Q: The target is ArsD, the arsenical resistance operon trans-acting repressor of Escherichia coli.

Target sequence: MKMLTVFDPAMCCSTGVCGSDVDQVLVNFSADVQWLKGRGVQIERYNLAHEPMSFVENEKAKAFLEASGAEGLPLLLLDGETVMAGRYPKRAELARWFGIPLEKVGLASTSCCGGKTSCC

Starting antibody Fv, numbered sequentially along its heavy (H:) and light (L:) chains: VH: QITLKESGPTLVKPTQTLTLTCTVSGFSGVKNDDHWIRQPPGKALEWLGVIVVTGYTHYNAAFMSRLTITKDNSKNQVVLTMNNMDPVDTATYYCAREALGISFGVYWGQGTLVTVSS VL: DIQMTQSPSSLSASVGDRVTITCKASQDIEDFLAWYQQKPGKAPKLLIYDATSRLTGVPDRFSGSGYGTDFTFTISSLQPEDIATYFCQQAYSSRWTFGQGTKLEIK

Here is the predicted structure of the unmutated complex.
């Protein structure tokens, strides 16, 4: 399974819920990260405000900050190579990258309804 | 500056295997997904398949039994193999690169017409 | 499979007219919808991605709107060079699907 490394901009938390402000993009992405981790995907996230040394120690992240500045974040690496910058991927994009079938994305069911055999 | 070019035979006999190579050139420091699409004369585009940045492949169910997409990153080439060609497979075949980095883009090759005829 | 139903299939309009093309997805695709222009004998050209985002270099007379299942592509003031076939494409799933296209002609 491939590893996703996420370099987040400076923020007080990775969930997107900080005080009275809600960043819906970060809320959605944080939920998607948990969804991927539940499927065994290896994901690491680093926050520039809390983990600045991780940005310096990663050559791709360091070069990115030198070239684009913090305003260019987030930076996403897949197995150490840039896959996305400046925006967060949506759940469908993540499913495609990790080979997760789309009919299982958001459709996982622990039970089947009576009378419809294709449900099972 | 990213340029894609499809290469391979333009005439194929029924039952033969088609192999098309997409060669990508130009500056690219970013991971990508690579697609194959075809367009029969006078008809809509038909998506054939993709090899995504992680190496997984996804195929159109109508073609998946006879379709293979592979990629050679060292040569920056994406290869389509399609078995058991039939005259209905006559179409212009395109490769397309979906760039995933800072600037989103989908870059298409010029296309190559493949005629399947006795 | 996500089907894309495009309407109208053909359209004739005058220079300066506002042109509207619609596309309906068979299921919710959020904003993962693209609009392409294809001129005869040429490869498709991406104009709009993520339903509303215009690619750099695309004239601002081209626009897109919609979310979920219903999408609209608009040319605000038709120009002679806009003669082409236009089609939508969903990128929500790993499998792209295309609308059948709208052939645009100028009177």
């Amino acid at each position: 399974m491939k590893m996703l490394t996420v370099f987040d901009p400076a923020m007080c938390c990775s969930t997107g819920v900080c005080g009275s402000d809600v960043d819906q993009v970060l809320v959605n992405f944080s939920a998607d990260v948990q969804w991927l981790k539940g499927r065994g995907v290896q994901i690491e996230r680093y926050n520039l405000a809390h983990e600045p040394m991780s940005f310096v120690e990663n050559e791709k992240a360091k070069a990115f900050l030198e070239a684009s500045g913090a305003e260019g974040l987030p930076l996403l690496l897949l197995d150490g190579e840039t896959v996305m910058a400046g925006r967060y991927p949506k759940r469908a994009e993540l499913a495609r990258w990790f080979g997760i079938p789309l009919e299982k994305v958001g459709l996982a069911s622990t039970s089947c309804c009576g009378g419809k055999t294709s449900c099972c | 500056q990213i340029t894609l070019k499809e290469s391979g035979p333009t005439l194929v006999k029924p039952t033969q295997t088609l192999t098309l190579t997409c060669t990508v050139s130009g500056f690219s420091g970013v991971k990508n997904d690579d697609h194959w699409i075809r367009q029969p004369p006078g008809k809509a585009l038909e998506w054939l398949g993709v090899i995504v940045v992680t190496g997984y492949t996804h195929y159109n169910a109508a073609f998946m039994s006879r379709l293979t997409i592979t990629k050679d990153n060292s040569k920056n080439q994406v290869v389509l193999t399609m078995n058991n060609m039939d005259p209905v497979d006559t179409a212009t075949y395109y490769c397309a690169r979906e760039a995933l980095g800072i600037s989103f883009g989908v870059y298409w090759g010029q296309g190559t017409l493949v005629t399947v005829s006795s | 499979d996500i089907q894309m139903t495009q309407s109208p299939s053909s359209l004739s309009a005058s220079v300066g007219d506002r042109v509207t093309i619609t596309c309906k997805a068979s299921q919710d695709i959020e904003d993962f919808l693209a609009w392409y222009q294809q001129k005869p004998g040429k490869a498709p050209k991406l104009l709009i991605y993520d339903a509303t985002s215009r690619l750099t270099g695309v004239p601002d007379r081209f626009s897109g709107s919609g979310y979920g299942t219903d999408f609209t592509f608009t040319i605000s003031s038709l120009q002679p060079e806009d003669i082409a076939t236009y089609f939508c494409q969903q990128a929500y799933s790993s499998r792209w699907t295309f609308g059948q296209g709208t052939k645009l002609e100028i009177k």

Every structure and binding outcome discussed here is computed rather than measured.

What does H:D33N + H:Y56N + L:A91S do?

A: It is predicted to bind just as poorly as the start. The edits remove a charge from CDR-H1 and a ring from CDR-H2, and add a hydroxyl to CDR-L3. Neither design can be placed reliably on the target, so contacts explain nothing here. The start remains the template, the best design so far and the one each trial builds on.

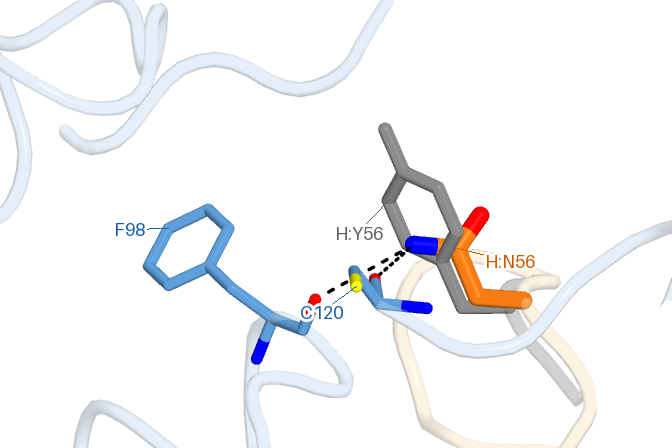
H:Y56N near target F98 and C120, with the old binder overlaid on the new pose, the old side chain gray, the new one orange and target residues blue. Throughout, dashed lines are the polar contacts of just the one model drawn; some don't hold up in repeat predictions, and the text doesn't count them.

Q: What about L:S93Y + L:S94D?

A: This is a far better predicted binder, and it becomes the template. The Fv now has a defined position. In CDR-L3, L:Y93 lies against target A95, R96, I100 and L102, and hydrogen-bonds to the I100 backbone, while its own backbone bonds to R96. L:D94 only grazes R96. The tyrosine looks the likelier contributor, since its ring can cover nonpolar surface beyond a serine's reach, but the edits come together.

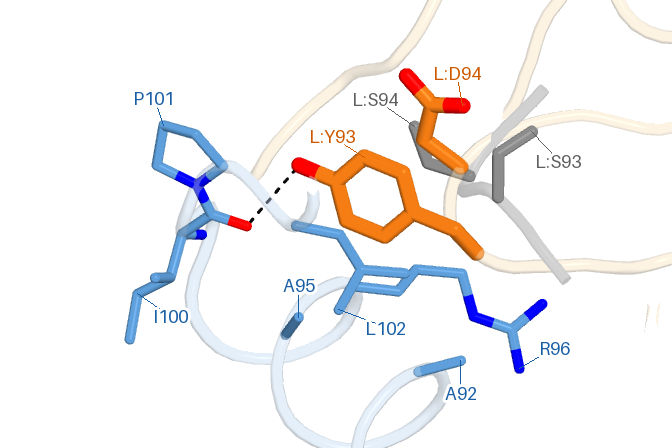
L:S93Y + L:S94D beside target A95, R96, I100 and L102.

Q: How does H:V52Y + H:V53R + L:E30D fare?

A: It is predicted to bind far worse, and its position becomes uncertain. In the template's CDR-H2, H:V52 rests against target R96 and W97, and H:V53 against L78, V83 and W97. A bulky ring and a charge may fit badly in that largely hydrophobic patch. L:E30, in CDR-L1, has only a faint contact with target K90 to lose.

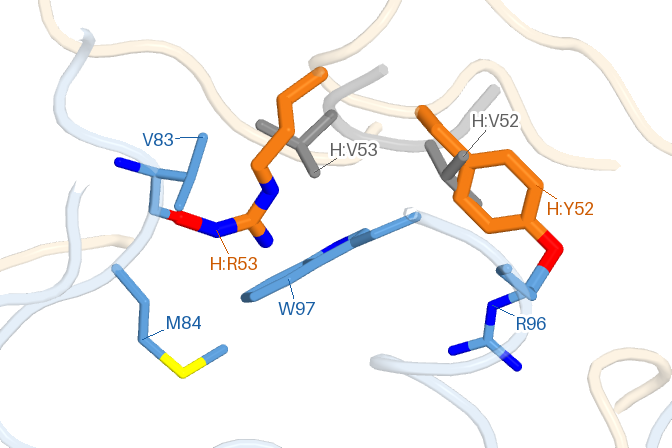
H:V52Y + H:V53R near target V83, M84, R96 and W97, with the old binder overlaid on the new pose.

Q: And H:D33L + H:V53F + L:D31W?

A: That gives a far poorer predicted binder, with no dependable placement. The template has salt bridges from H:D33 to target R96 and from L:D31 to target K90, and neither hydrophobic replacement can make one. Phenylalanine may also crowd the space H:V53 occupies. Any of these could account for the loss.

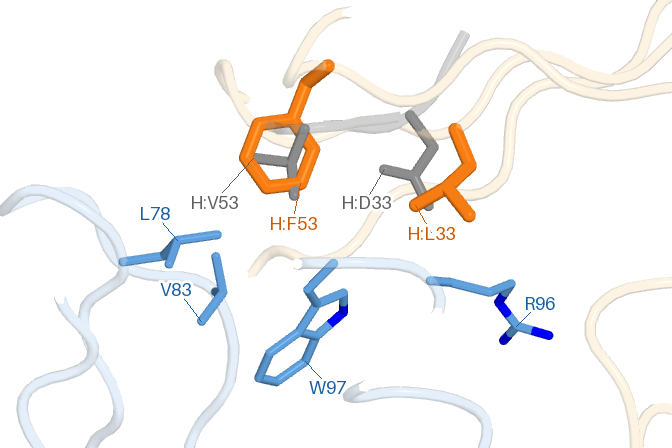
H:D33L + H:V53F with target L78, V83, R96 and W97.

Q: What comes of H:V53M + H:T54M + H:G101V?

A: Predicted binding is about the same, so the template stays. H:M53 keeps target L78 but loses V83 and W97. H:M54 gives up threonine's hydrogen bonds to K2 and W97, and lies against K2, L78 and F98. In CDR-H3, the backbone bond from H:G101 to V83 fades to a light touch. Gains elsewhere, including H:V30 against target T82, may compensate.

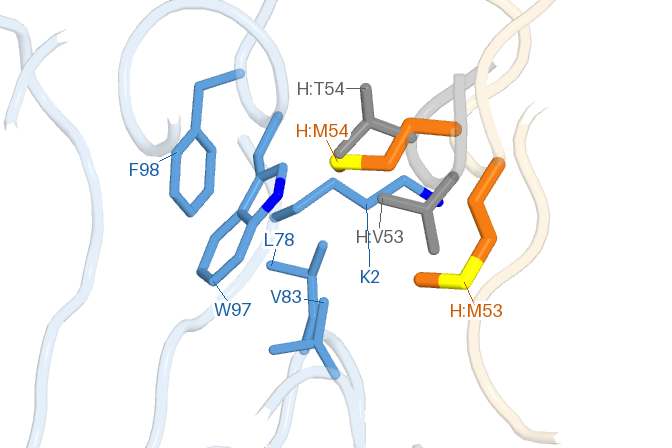
H:V53M + H:T54M among target K2, L78, V83, W97 and F98.

Q: What happens with H:Y56R + H:I102A?

A: It is predicted to bind about as well as the template and is not carried forward. Arginine keeps tyrosine's contacts with target F98 and G99 and adds a hydrogen bond to the F98 backbone. H:A102 trades isoleucine's packing against target F64 and A85 for a backbone bond to A85. Neither original side chain seems essential in this combination.

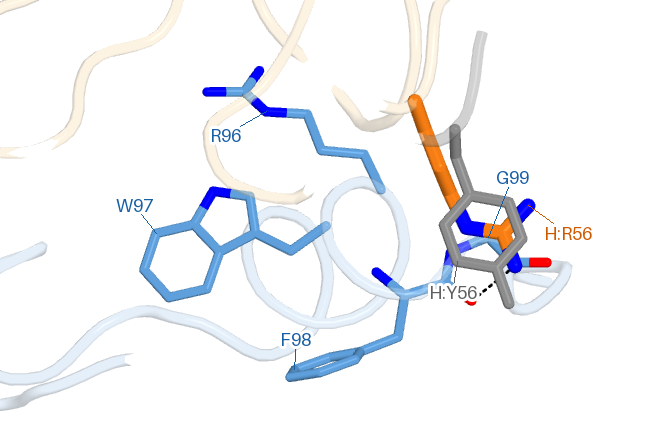
H:Y56R beside target R96, W97, F98 and G99.

Q: How about H:I102F + L:F32Y + L:D50Q?

A: Predicted binding is far worse, and no clear pose emerges. The template's L:F32 sits against target K90, A92 and E93, where an added hydroxyl might be hard to accommodate. A ring replacing H:I102 might likewise crowd F64 and A85. L:D50, in CDR-L2, has no consistent target contact, though an indirect effect remains possible.

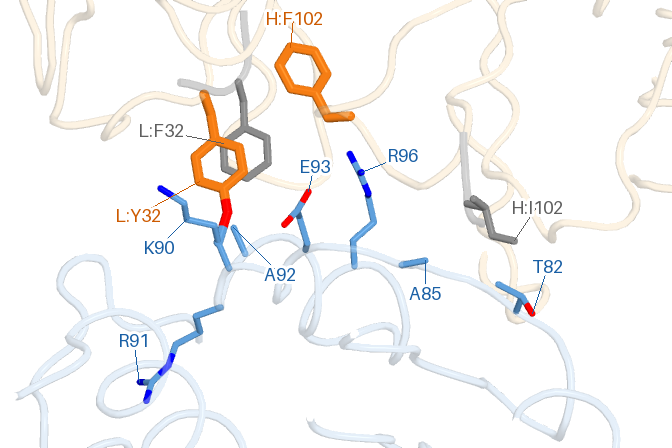
H:I102F + L:F32Y with target A85, K90, A92 and E93.

Q: What does H:D33P + L:Y93S + L:D94S give?

A: A far poorer predicted binder, without a settled position. The light chain reverts to its starting sequence, giving up the tyrosine's contacts around target I100 and L102. Proline also removes the H:D33 salt bridge to R96 and may distort CDR-H1. The trial cannot separate these effects.

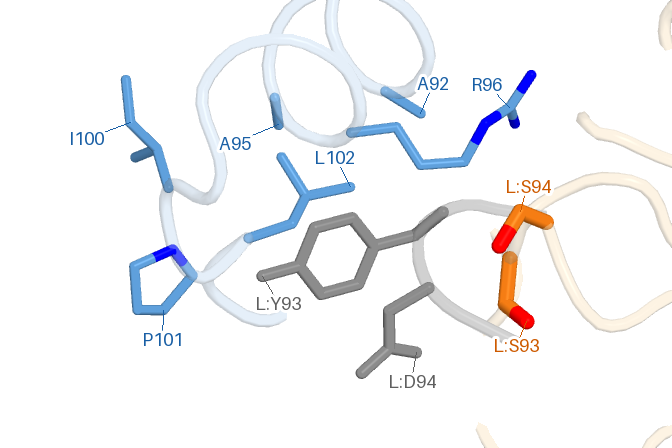
L:Y93S + L:D94S beside target A95, R96, I100 and L102.

Q: And H:G29R + H:E98W + L:Y92F?

A: This design is predicted to bind worse and cannot be placed with confidence. H:E98 in CDR-H3 forms another of the template's salt bridges to target R96, which tryptophan cannot supply. That is a plausible cause, but H:G29, which skims target E81, also gains a long side chain, and L:Y92, against A92 and L102, loses its hydroxyl.

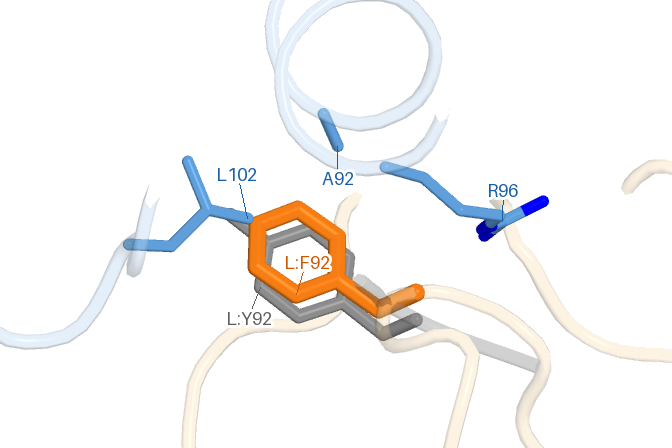
L:Y92F with target A92, R96 and L102.

Q: Where does H:N32L + H:G105A + L:D94S lead?

A: To a poorer predicted binder with an uncertain pose. The contacts do not explain it: H:N32 and H:G105 make no lasting contact with the target, and L:D94 only brushes R96. A change in loop shape is one possibility.

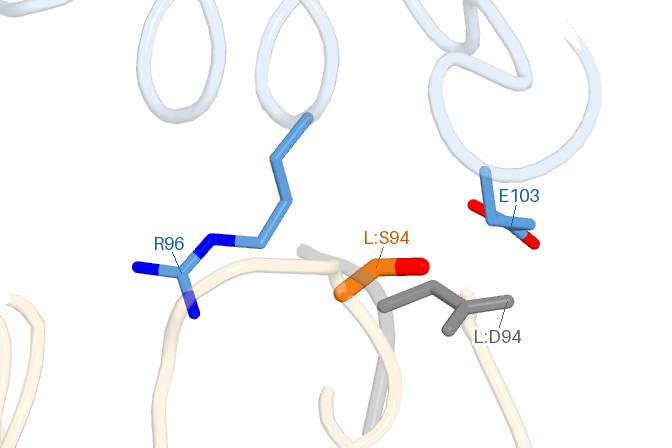
L:D94S near target R96 and E103.

Q: What is the result of H:K31I + H:Y56N + L:Y93D?

A: It is predicted to bind far worse, with no reliable pose. All three positions touch the target in the template. H:K31 lies along E81 and V83 and pairs its backbone with T82, while H:Y56 covers F98 and G99. Aspartate in place of L:Y93 would put a charge beside nonpolar I100 and L102, which may contribute.

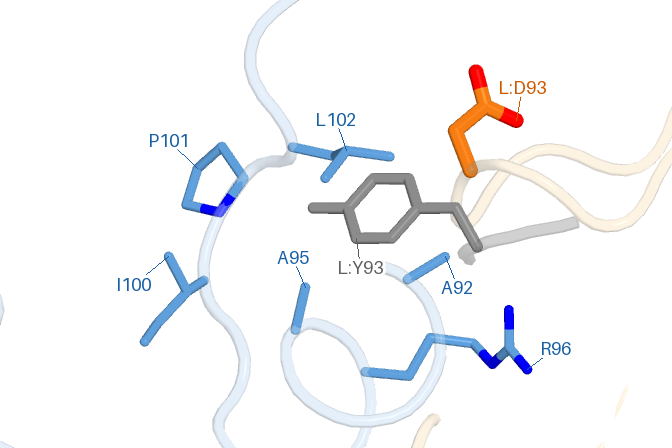
L:Y93D beside target A95, R96, I100 and L102.

Q: How does H:I102V + L:Y93N compare?

A: It is a far poorer predicted binder, and its placement is unresolved. Both edits shrink side chains that rest on the target, H:I102 on F64 and A85, and L:Y93 on the patch around I100. This template may be unable to spare packing at both places at once.

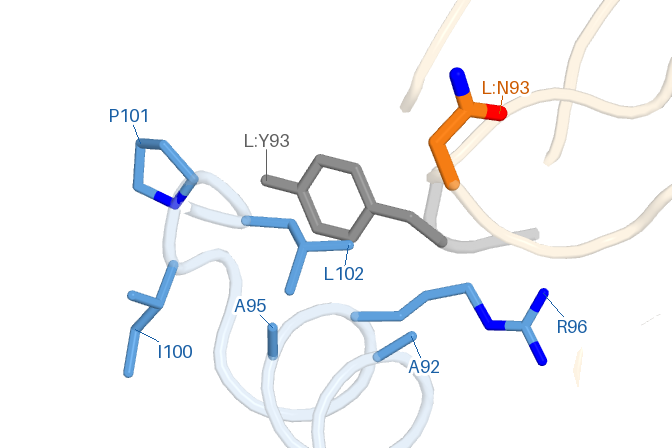
L:Y93N with target A95, R96, I100 and L102.

Q: What about H:T54W + H:Y56F?

A: Predicted binding is worse, although the pose stays defined. H:W54 reaches more of the target, adding D79 and F98, but loses threonine's hydrogen bonds to K2 and W97. H:F56 keeps F98 and G99 and adds K2. Nearby, H:V53 loses L78 and W97, and H:H58 loses its bond to the R96 backbone. The large indole may be displacing the rest of CDR-H2.

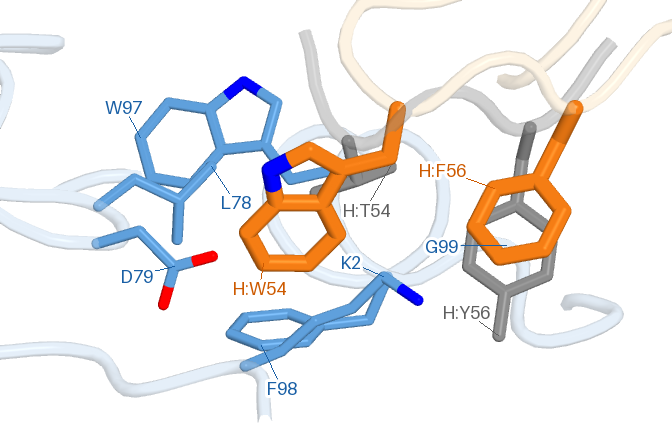
H:T54W + H:Y56F among target K2, L78, D79, W97, F98 and G99.

Q: And H:T54I + L:Y93W?

A: This pair makes a poorer predicted binder. Isoleucine keeps the packing against target K2, L78 and W97 and adds F98, but the hydrogen bonds to K2 and W97 disappear. L:W93 covers much the same patch as tyrosine, yet loses the backbone bond to R96, and H:H58 loses its R96 bond too. Here, added hydrophobic surface seems not to repay the missing hydrogen bonds.

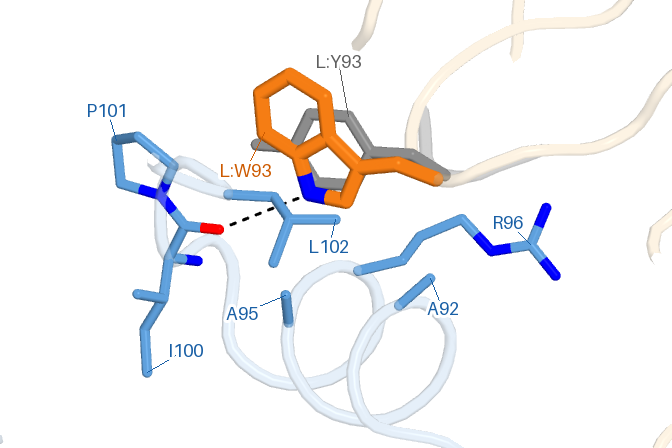
L:Y93W beside target A95, R96, I100, P101 and L102.

Q: What does H:K31L + L:D94S + L:W96F do?

A: It is predicted to bind far better, and all three edits enter the template. H:L31 keeps lysine's contacts with target E81, T82 and V83 and adds L78, a natural partner for leucine. L:F96 settles against target R96, whereas tryptophan has no stable contact. L:S94, like aspartate, just grazes R96.

Elsewhere, H:V30 gains T82, H:T54 gains F98 and H:H58 presses against R96, while H:G101 loses its bond to V83 and H:I102 loses F64. A better fit around L78 and R96 is plausible, though no single edit can take the credit.

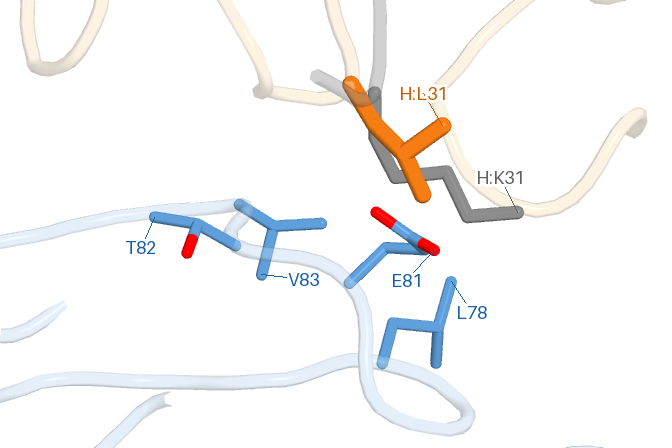
H:K31L with target L78, E81, T82 and V83.

Q: How does H:G55D + L:Y93S fare?

A: It is probably a poorer predicted binder, so the template stays. L:S93 retains the backbone bond to target R96 but loses the ring's packing and the bond to I100. H:S103 also loses a hydrogen bond to R96. H:D55, like the glycine it replaces, makes no steady contact that might offset this.

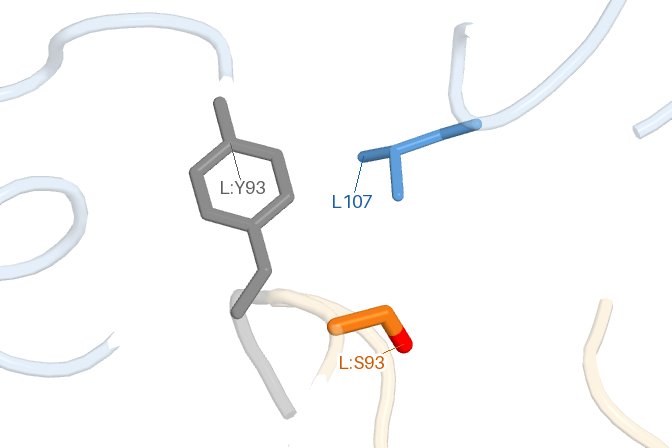
L:Y93S near target L107, with the old binder overlaid on the new pose.

Q: And H:N32L + H:G55D + L:Y93S?

A: This is a better predicted binder and becomes the template. The tyrosine's side-chain contacts and the bond from H:S103 to R96 are again lost, while L:S94 now rests against target R96 and H:D55 lightly touches K2. Only H:N32L distinguishes this design from the previous trial's, so it makes the difference in this background. Its contacts do not say why, as neither residue there holds the target. It may support the shape of CDR-H1, but any benefit seems to depend on context, since the earlier combination with H:G105A + L:D94S is predicted to bind worse.

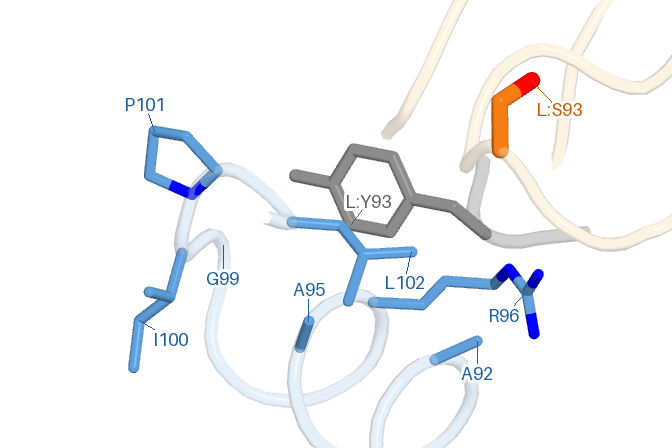
L:Y93S beside target A95, R96, I100 and L102.

Q: Which design is best overall?

A: That last template, which is predicted to bind far better than the start, with a confidently modelled interface. It carries H:K31L + H:N32L + H:G55D + L:W96F, while L:S93 and L:S94 are back to their starting identities.

Final sequence: VH: QITLKESGPTLVKPTQTLTLTCTVSGFSGVLLDDHWIRQPPGKALEWLGVIVVTDYTHYNAAFMSRLTITKDNSKNQVVLTMNNMDPVDTATYYCAREALGISFGVYWGQGTLVTVSS VL: DIQMTQSPSSLSASVGDRVTITCKASQDIEDFLAWYQQKPGKAPKLLIYDATSRLTGVPDRFSGSGYGTDFTFTISSLQPEDIATYFCQQAYSSRFTFGQGTKLEIK

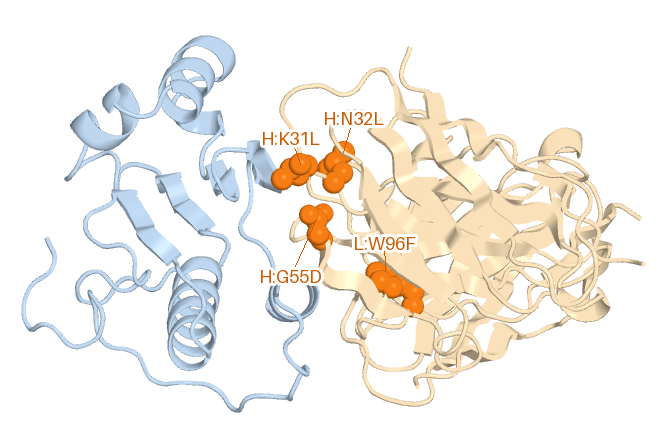
The final complex, with the target pale blue, the binder pale orange and side chains that differ from the start as orange spheres.

Q: What does this target want from a binder?

A: The predictions favor aliphatic side chains on the strand surface around target L78 and V83, supplied by H:L31, H:V53 and H:L100, with H:V52 beside W97. Threonine suits H:T54, where it both packs and hydrogen-bonds to the W97 backbone.

Target R96 is the hub. H:V52, H:H58, L:S94 and L:F96 surround it, and the backbones of L:A91 and L:S93 hydrogen-bond to it. Nearby, aromatic L:F32 covers target K90 and A92, L:Y92 covers L102, and acidic L:E30 and L:D31 pair with K104 and K90 respectively. Away from direct contact, the final design favors H:L32, and with it the ring of L:Y93 is dispensable.

The cautions come from combined edits, so they are tentative. The predictions disfavor bulky rings or charge in place of H:V52 and H:V53, tryptophan or isoleucine in place of H:T54, and nonpolar replacements for the acidic H:D33, H:E98 and L:D31.